# Reshaping a minibinder for sirohydrochlorin cobaltochelatase

We begin with a 67-residue minibinder that rests its second and third helices, and the loop between them, against sirohydrochlorin cobaltochelatase from Planctomycetota. Every structure and binding outcome here is predicted by computation, and none has been measured.

The target sequence, possibly one domain of the enzyme: MQSLPTGGESTAVLLIAHGSRRPEANADLLQIAEGLRVAGHAGPIACGYLELAEPDIPTAARSCLVPGINRLLMLPYFLSAGVHVSADLEEFRQQLSEEFPQVEFVLCPHLGLHPLMIQIVQDRLSEGLARV

The starting binder: SMAEEAREYGRRYEEVVEKLGLDPDLYDRVMWQKEKVESGAPNSKYKLRVLKRLVREAEEKLREAEQ

A model of the two together, with the target as the first chain:
């Protein structure tokens, strides 16, 4: 029930992960994308990786900038983001903004300190206790 | 060229591996970046920057271990 606005059909979403040479690790991001579609996001959703997997971030961004898109929300799917990663993501945002001046590129906060993360942690701890 | 720089940094990294041993996660990252730059992949300027950072950090660890 917890559908929150993520923009309309004119807003694309780019989910970003670090990347792994293990394909199953990269597949988690695809499941998040599907979850957003089920939750009601109407625009395009793409997944991009910093390293070790394709597509990279600029390639993924371009793939979802179809006609009619005027905004791209970049969501780092990270529990934590170091100084270098944060700077690199902002640089990608700036470069893409220069390439597509008609599109608004927004770098969203990473997941790490979101209040709902505490509930997720509690659920995982409860699951662990239940195995005793 | 960027490809030549990538090969140079790859050789520098091999020396770190020979002396400190293999770190599998770091190795995967170094080789990914090197191979992408050598092949002329899109966004190679960024990839080369990351390659250089990884190798320099590994070399710093080698210098610390040798002290």
């Amino acid at each position: 029930m917890q559908s929150l606005p993520t923009g309309g059909e004119s807003t694309a979403v780019l989910l970003i992960a670090h990347g792994s040479r293990r394909p199953e690790a990269n597949a988690d991001l695809l499941q998040i994308a599907e979850g957003l579609r089920v939750a009601g996001h109407a625009g395009p959703i793409a997944c991009g990786y910093l390293e070790l997997a394709e597509p990279d971030i600029p390639t993924a961004a371009r793939s979802c900038l179809v006609p009619g898109i005027n905004r791209l929300l970049m969501l780092p799917y990270f529990l934590s983001a170091g100084v270098h990663v944060s700077a690199d993501l902002e640089e990608f945002r700036q470069q893409l903004s220069e390439e597509f001046p008609q599109v608004e590129f927004v770098l969203c906060p990473h997941l790490g300190l979101h209040p709902l993360m505490i509930q997720i942690v509690q659920d995982r701890l409860s699951e662990g206790l239940a195995r005793v | 060229s960027m490809a030549e720089e990538a090969r140079e940094y790859g050789r520098r990294y091999e020396e770190v591996v020979e002396k400190l041993g293999l770190d599998p996660d770091l190795y995967d990252r170094v080789m990914w970046q090197k191979e992408k730059v050598e092949s002329g992949a899109p966004n190679s300027k960024y990839k080369l920057r990351v390659l250089k950072r990884l190798v320099r950090e590994a070399e710093e660890k080698l210098r610390e271990a040798e002290q």

From the binder's second helix, Asp28, Arg29 and Lys36 form salt bridges with the target's Arg21, Glu51 and Glu54, respectively, while Trp32 lies against its Glu51 and Leu52. The binder's loop residue Asn43 meets the target's Pro58 and Phe92. From the third helix, Tyr46 rests on the target's Asp88 and Phe92, Lys47 pairs with its Asp56, and Arg49 and Arg53 both reach its Asp88.

All replacements are in the binder. Each design is built on and compared with the baseline, the best design so far, which for now is this starting sequence.

## Glutamate in place of Asp28, arginine in place of Lys47, glycine in place of Val50

The predicted interaction loses a great deal of strength against the baseline, and the binder has no reliable placement. Asp28 and Lys47 normally pair with the target's Arg21 and Asp56, and both replacements preserve charge while changing reach. Val50 only brushes the target's Glu51, but glycine could loosen the third helix. We cannot separate these effects.

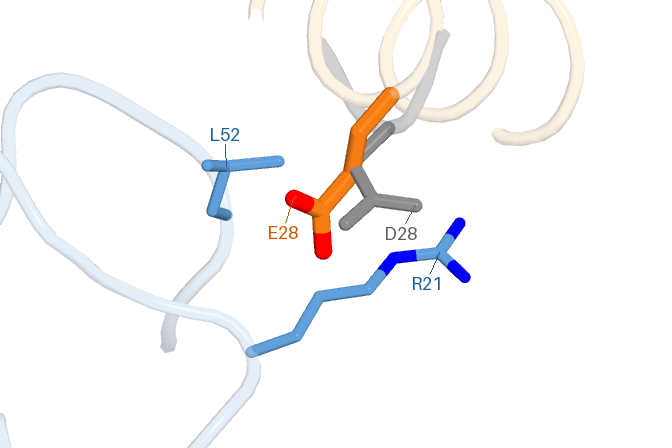
Glutamate in place of Asp28 near the target's Arg21 and Leu52, with the old side chain gray, the new one orange and target residues blue. Here and below, any dashes link polar atoms that lie close in one sampled model; the text goes by what most predictions agree on, which may be fewer bonds.

## Phenylalanine in place of Asn43, valine in place of Tyr46, methionine in place of Glu57

These replacements are expected to weaken the complex severely, leaving its arrangement uncertain. In the baseline, Asn43 and Tyr46 both lean on the target's Phe92, while Glu57 grazes its His84. Phenylalanine may crowd the loop, or valine may be too short to fill in for the tyrosine ring.

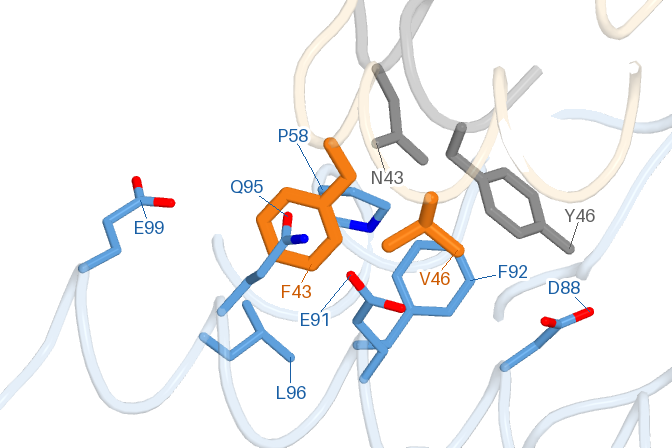
Phenylalanine in place of Asn43 and valine in place of Tyr46, near the target's Pro58, Asp88 and Phe92.

## Tyrosine in place of Trp32, histidine in place of Asn43, tryptophan in place of Tyr46

From what the model says, this combination likely diminishes binding sharply. It disturbs both Trp32's cover of the target's Glu51 and Leu52 and the pair of residues against the target's Phe92. Without a trustworthy structure, we cannot say which new ring fits poorly.

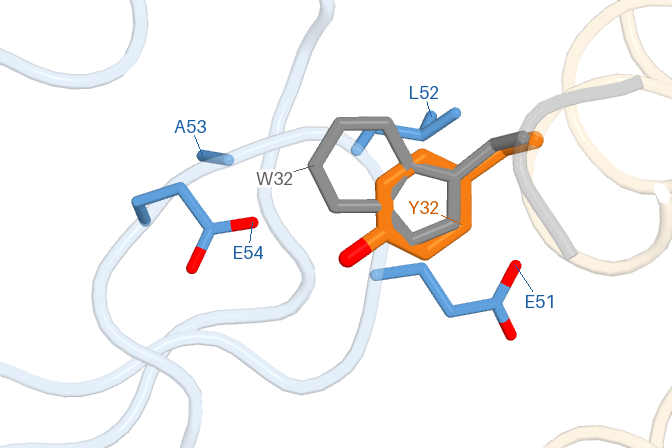
Tyrosine in place of Trp32, beside the target's Glu51 and Leu52.

## Arginine in place of Glu15, tryptophan in place of Tyr46, isoleucine in place of Arg49

This design seems, in the prediction, to bind more strongly than the baseline. On the third helix, Trp46 gives up tyrosine's contact with the target's Asp88 and spreads across its Pro58, Phe92, Gln95 and Leu96. Ile49 trades arginine's salt bridges to the target's Asp88 and Glu91 for close contact with its Glu91 and Phe92. The binder's Asn43 also gains hydrogen bonds to the target's Asp56 and Thr59.

Burying this largely nonpolar patch plausibly outweighs the exposed charge pairs we lose. Position 15, on the first helix, makes no steady contact before or after. No replacement earns the credit alone, and all three enter the new baseline.

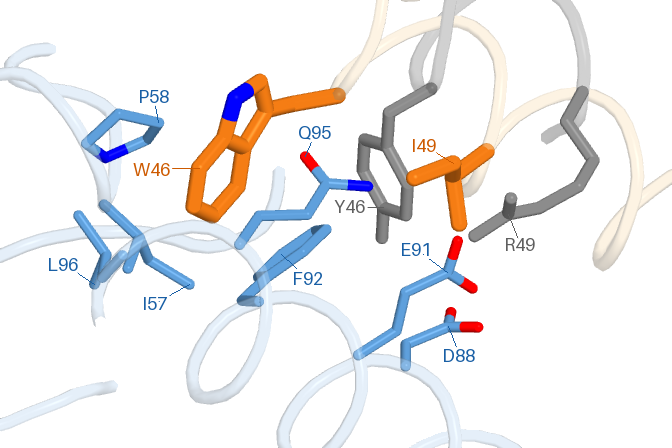
Tryptophan in place of Tyr46 and isoleucine in place of Arg49, with the target's Pro58, Glu91, Phe92, Gln95 and Leu96.

## Methionine in place of Ile49, lysine in place of Arg53, glutamine in place of Glu57

Here the computed affinity declines steeply, and no dependable complex emerges. Arg53 bridges the target's Glu51 and Asp88 in the baseline and, like Glu57, touches its His84. Lysine keeps the charge but lacks arginine's broad hydrogen-bonding tip, and flexible methionine may sit less snugly than Ile49 against the target's Phe92.

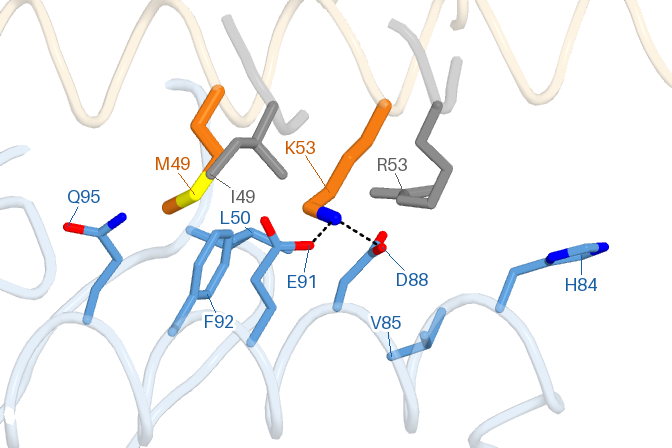
Lysine in place of Arg53 and methionine in place of Ile49, near the target's His84, Asp88, Glu91 and Phe92.

## Glycine in place of Asp28

The modelled interaction loses strength against the baseline. Aspartate lies along the target's Arg21 and forms a salt bridge with it, whereas glycine hardly reaches it. Having no side chain probably costs contact and may also make the second helix less stable.

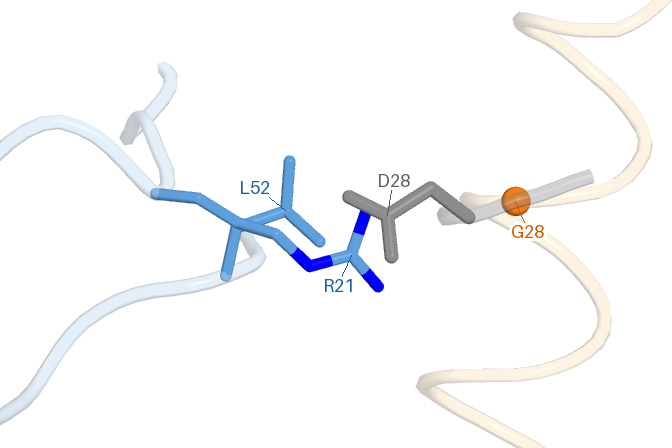
Glycine in place of Asp28, near the target's Arg21 and Leu52.

## Aspartate in place of Asn43, asparagine in place of Lys45

Notice that this pair is expected to weaken the complex greatly, with no settled binding position. Asn43 hydrogen-bonds to the target's Asp56, Thr59 and Arg62. Aspartate has nearly the same shape, but loses the amide donor and would bring negative charge beside that Asp56. This is a plausible cause, though Lys45, which skims the target's Gln95, changes too.

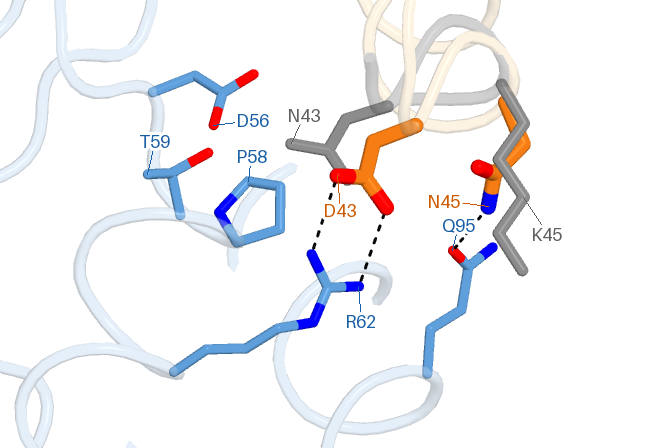
Aspartate in place of Asn43 and asparagine in place of Lys45, with the target's Asp56, Thr59, Arg62 and Gln95.

## Tyrosine in place of Trp32, glutamine in place of Trp46, arginine in place of Ile49

By the model's account, these replacements likely diminish binding heavily, and it cannot dock the binder with confidence. Polar side chains take over from the hydrophobic pair covering the target's Phe92, while a smaller ring must serve at its Glu51 and Leu52. Lost nonpolar contact is a reasonable explanation.

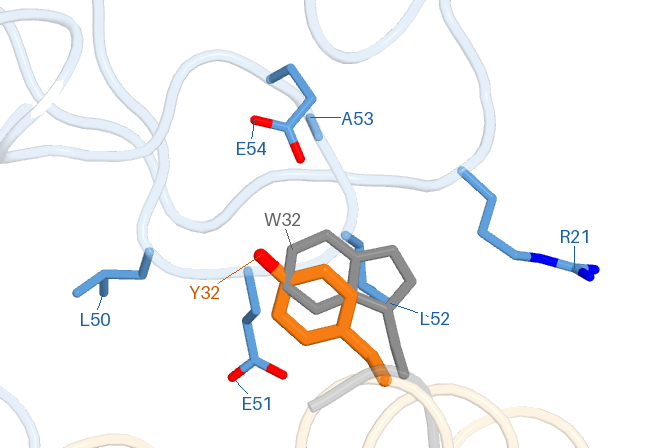
Tyrosine in place of Trp32, among the target's Leu50, Glu51, Leu52 and Glu54.

## Glutamate in place of Arg29

This variant appears to bind far less strongly than the baseline, with no credible arrangement predicted. Arg29, on the second helix, forms a salt bridge with the target's Glu51. Reversing the charge removes that attraction and probably adds repulsion.

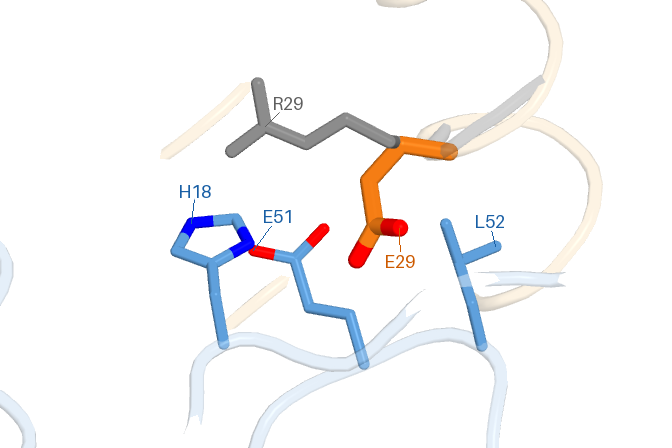
Glutamate in place of Arg29, laid onto the earlier design's pose near the target's His18, Glu51 and Leu52.

## Asparagine in place of Asp28, lysine in place of Leu54

For this design, the predicted affinity holds steady. Asn28 loses the salt bridge to the target's Arg21 and only grazes it. On the third helix, Lys54 turns leucine's faint contact with the target's Glu51 into a salt bridge. The binder's Arg29 and Gln33 gain hydrogen bonds, but its Ile49 and Val50 each give up some packing. Gains and losses may cancel, and we keep the baseline.

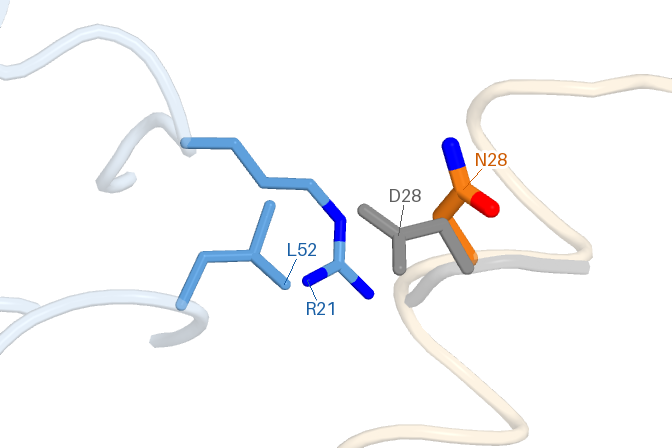
Asparagine in place of Asp28, beside the target's Arg21 and Leu52.

## Valine in place of Asp28

The computed interaction keeps the strength of the baseline, which stays in place. Valine still rests against the target's Arg21 without a salt bridge, while the binder's Ile49 loses contact with the target's Glu91. So the charge at position 28 looks dispensable, and glycine's trouble more likely comes from lacking a side chain.

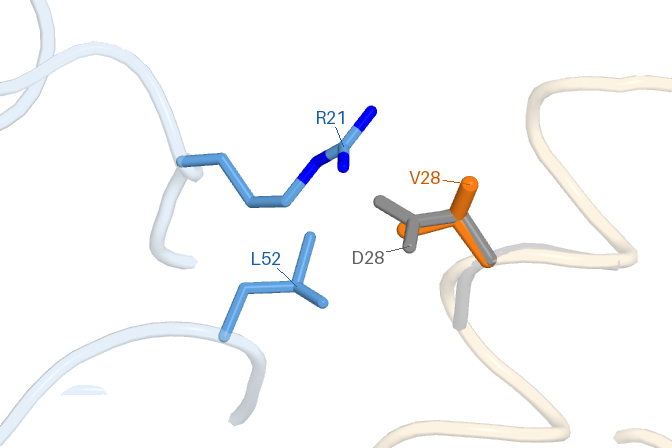
Valine in place of Asp28, next to the target's Arg21 and Leu52.

## Leucine in place of Lys45, phenylalanine in place of Trp46

These replacements are expected to strengthen the complex. Leu45 settles against the target's Gln95, which lysine only skims. Phe46 retains tryptophan's contacts with the target's Pro58, Phe92, Gln95 and Leu96, and the binder's Val50 now reaches that Phe92 too. The smaller ring may let the third helix nestle closer, although we cannot divide the credit. We carry both forward.

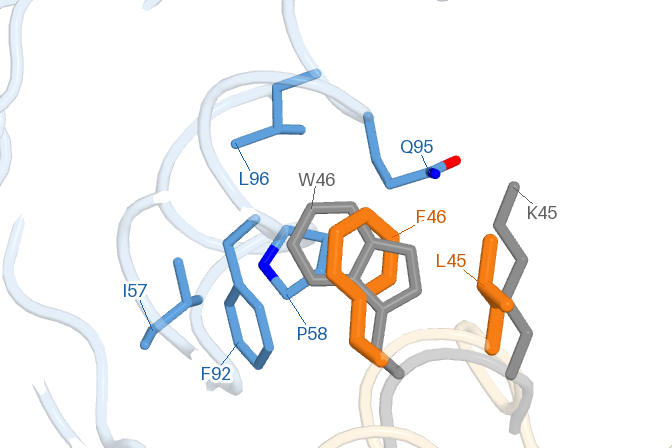
Phenylalanine in place of Trp46 and leucine in place of Lys45, with the target's Pro58, Phe92, Gln95 and Leu96.

## Histidine in place of Arg29

According to the model, histidine likely diminishes binding by a wide margin. It hydrogen-bonds to the target's Glu51 and lies against both that residue and its neighbor Leu52, but the salt bridge is gone. A short, mostly neutral ring apparently cannot substitute for arginine's reach and charge.

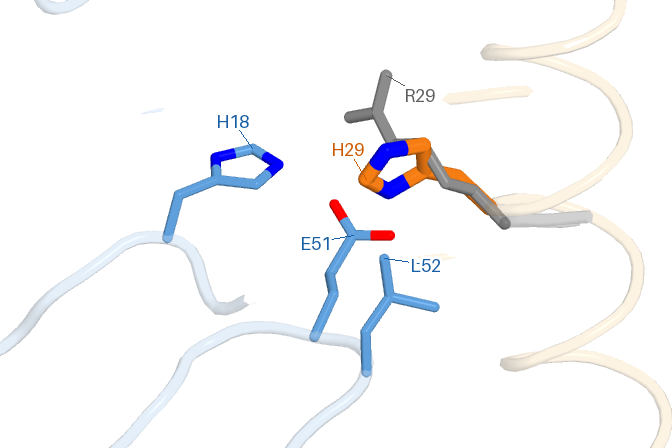
Histidine in place of Arg29, near the target's His18, Glu51 and Leu52.

## Methionine in place of Asn43, tyrosine in place of Ile49, histidine in place of Arg53

This design seems to bind much less strongly than the baseline, and its predicted position is unreliable. Methionine cannot reproduce Asn43's hydrogen bonds, tyrosine may crowd Ile49's spot by the target's Phe92, and histidine is unlikely to preserve Arg53's salt bridges to the target's Glu51 and Asp88. Any of these could contribute.

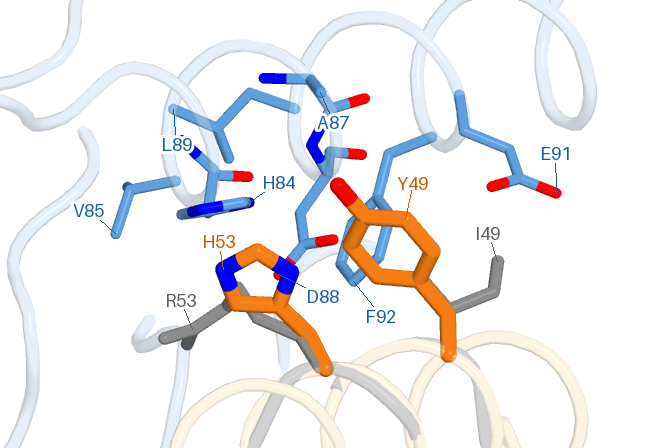
Histidine in place of Arg53 and tyrosine in place of Ile49, laid onto the earlier design's pose near the target's His84, Asp88, Glu91 and Phe92.

## Glutamine in place of Leu45, threonine in place of Ile49, methionine in place of Leu54

The modelled affinity falls a long way, with no convincing complex. Leu45 and Ile49 supply nonpolar surface against the target's Gln95 and Phe92, respectively, and both become more polar. That may matter more than changing Leu54, which scarcely meets the target's Glu51.

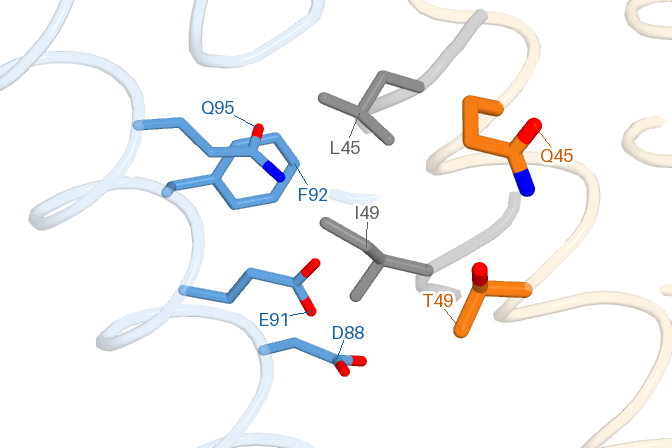
Threonine in place of Ile49 and glutamine in place of Leu45, near the target's Asp88, Glu91, Phe92 and Gln95.

## Phenylalanine in place of Arg29

The predicted interaction loses strength drastically against the baseline, and the binder finds no clear seat. Phenylalanine offers the target's Glu51 neither a charge nor a hydrogen bond. Together with glutamate and histidine, it suggests that this position needs a positive side chain.

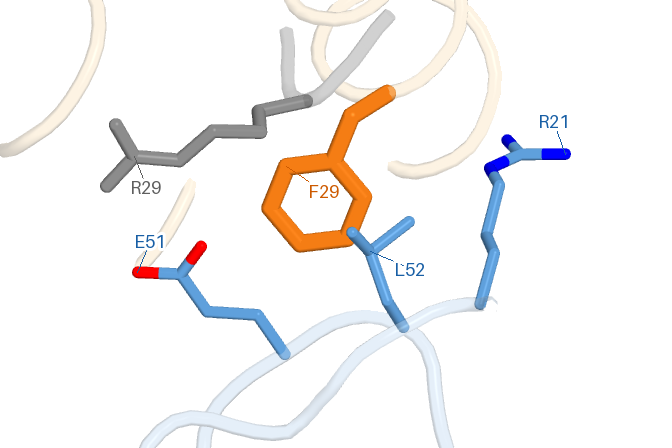
Phenylalanine in place of Arg29, by the target's Arg21, Glu51 and Leu52.

## Glutamine in place of Asn43, tryptophan in place of Phe46

This pair is expected to weaken the complex substantially, leaving its geometry unresolved. Tryptophan already fits the target's Phe92 patch in an earlier baseline, so suspicion falls on glutamine, whose extra carbon could misalign the hydrogen bonds to the target's Asp56, Thr59 and Arg62. Still, tryptophan might behave differently beside the binder's Leu45.

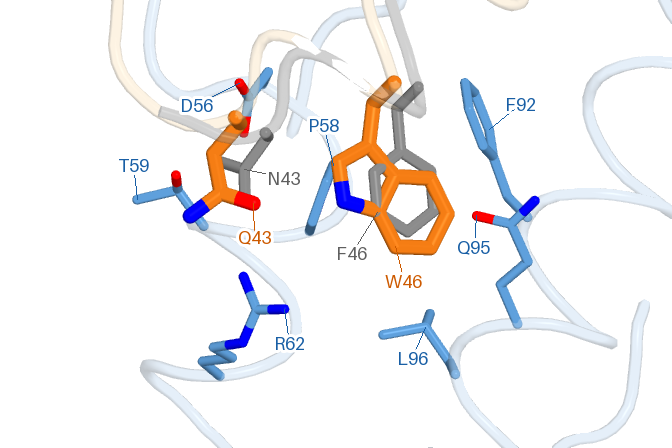
Tryptophan in place of Phe46 and glutamine in place of Asn43, with the target's Asp56, Thr59, Arg62 and Phe92.

## Histidine in place of Leu54

From what the model says, this replacement likely enhances binding. Where leucine hardly meets the target's Glu51, histidine hydrogen-bonds to it. The binder's Arg29 gains a hydrogen bond to the backbone of the target's Gly19 and closer contact with its Glu51 and Leu52, while the binder's Val50 and Arg53 let go of that glutamate. A polar partner seems to suit this acidic loop, and His54 joins the baseline.

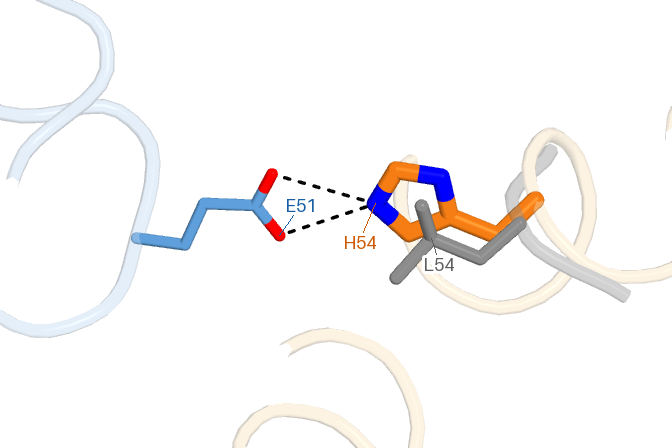
Histidine in place of Leu54, with the target's Glu51.

## Serine in place of Asp28, histidine in place of Lys47, tyrosine in place of Arg53

This variant appears to bind far more weakly than the baseline, with no firm placement predicted. It removes the charges that pair with the target's Arg21, Asp56 and Asp88. Since position 28 tolerates neutral valine, losing Lys47 or Arg53 is the likelier cause, though neither is isolated.

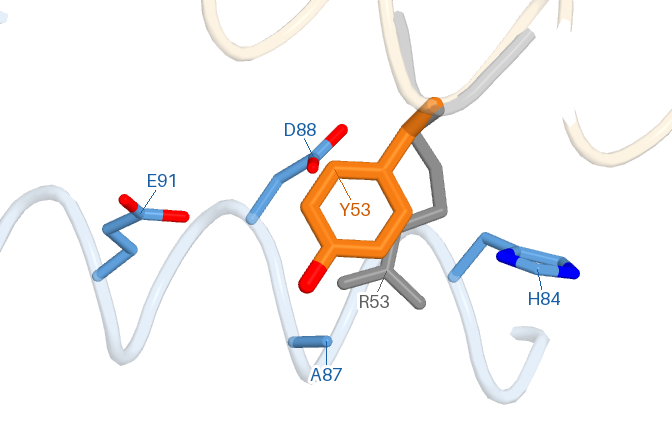
Tyrosine in place of Arg53, near the target's His84, Asp88 and Glu91.

## What this target asks of a binder

The best design overall carries Arg15, Leu45, Phe46, Ile49 and His54. It is predicted to bind far better than the start, through a confidently modelled interface.

The final binder: SMAEEAREYGRRYERVVEKLGLDPDLYDRVMWQKEKVESGAPNSLFKLIVLKRHVREAEEKLREAEQ

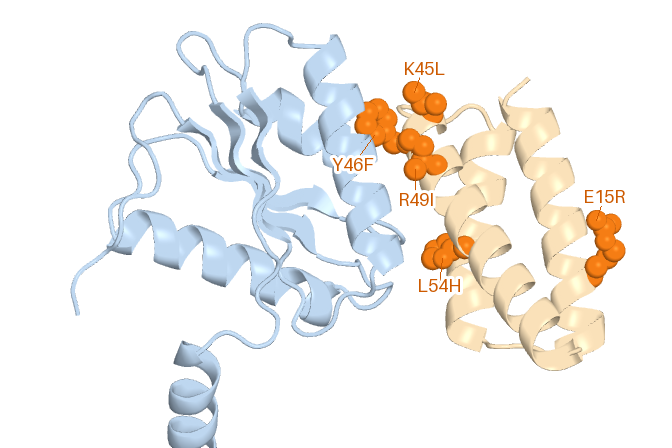
The whole final complex, with the target pale blue, the binder pale orange and the side chains that differ from the start as orange spheres.

The predictions favor a hydrophobic center over the target's Pro58, Phe92 and Leu96, with an aromatic ring at binder position 46 and compact nonpolar side chains at 49 and 50. Leucine at 45 is favored in company with Phe46.

Around that center, they favor well-placed polar partners. For the target's Glu51, that means Arg29 and His54, supported by the binder's Gln33 and Trp32. For the target's Asp56, Thr59 and Arg62, it means the small neutral amide of Asn43. The binder's Lys36, Lys47 and Arg53 meet the target's Glu54, Asp56 and Asp88 with positive charge.

The clearest things to avoid are removing the positive charge at 29 and putting glycine at the otherwise fairly tolerant position 28. Changing Asn43 or Arg53, or making the hydrophobic center more polar, also looks risky, although that evidence comes only from designs with several replacements at once.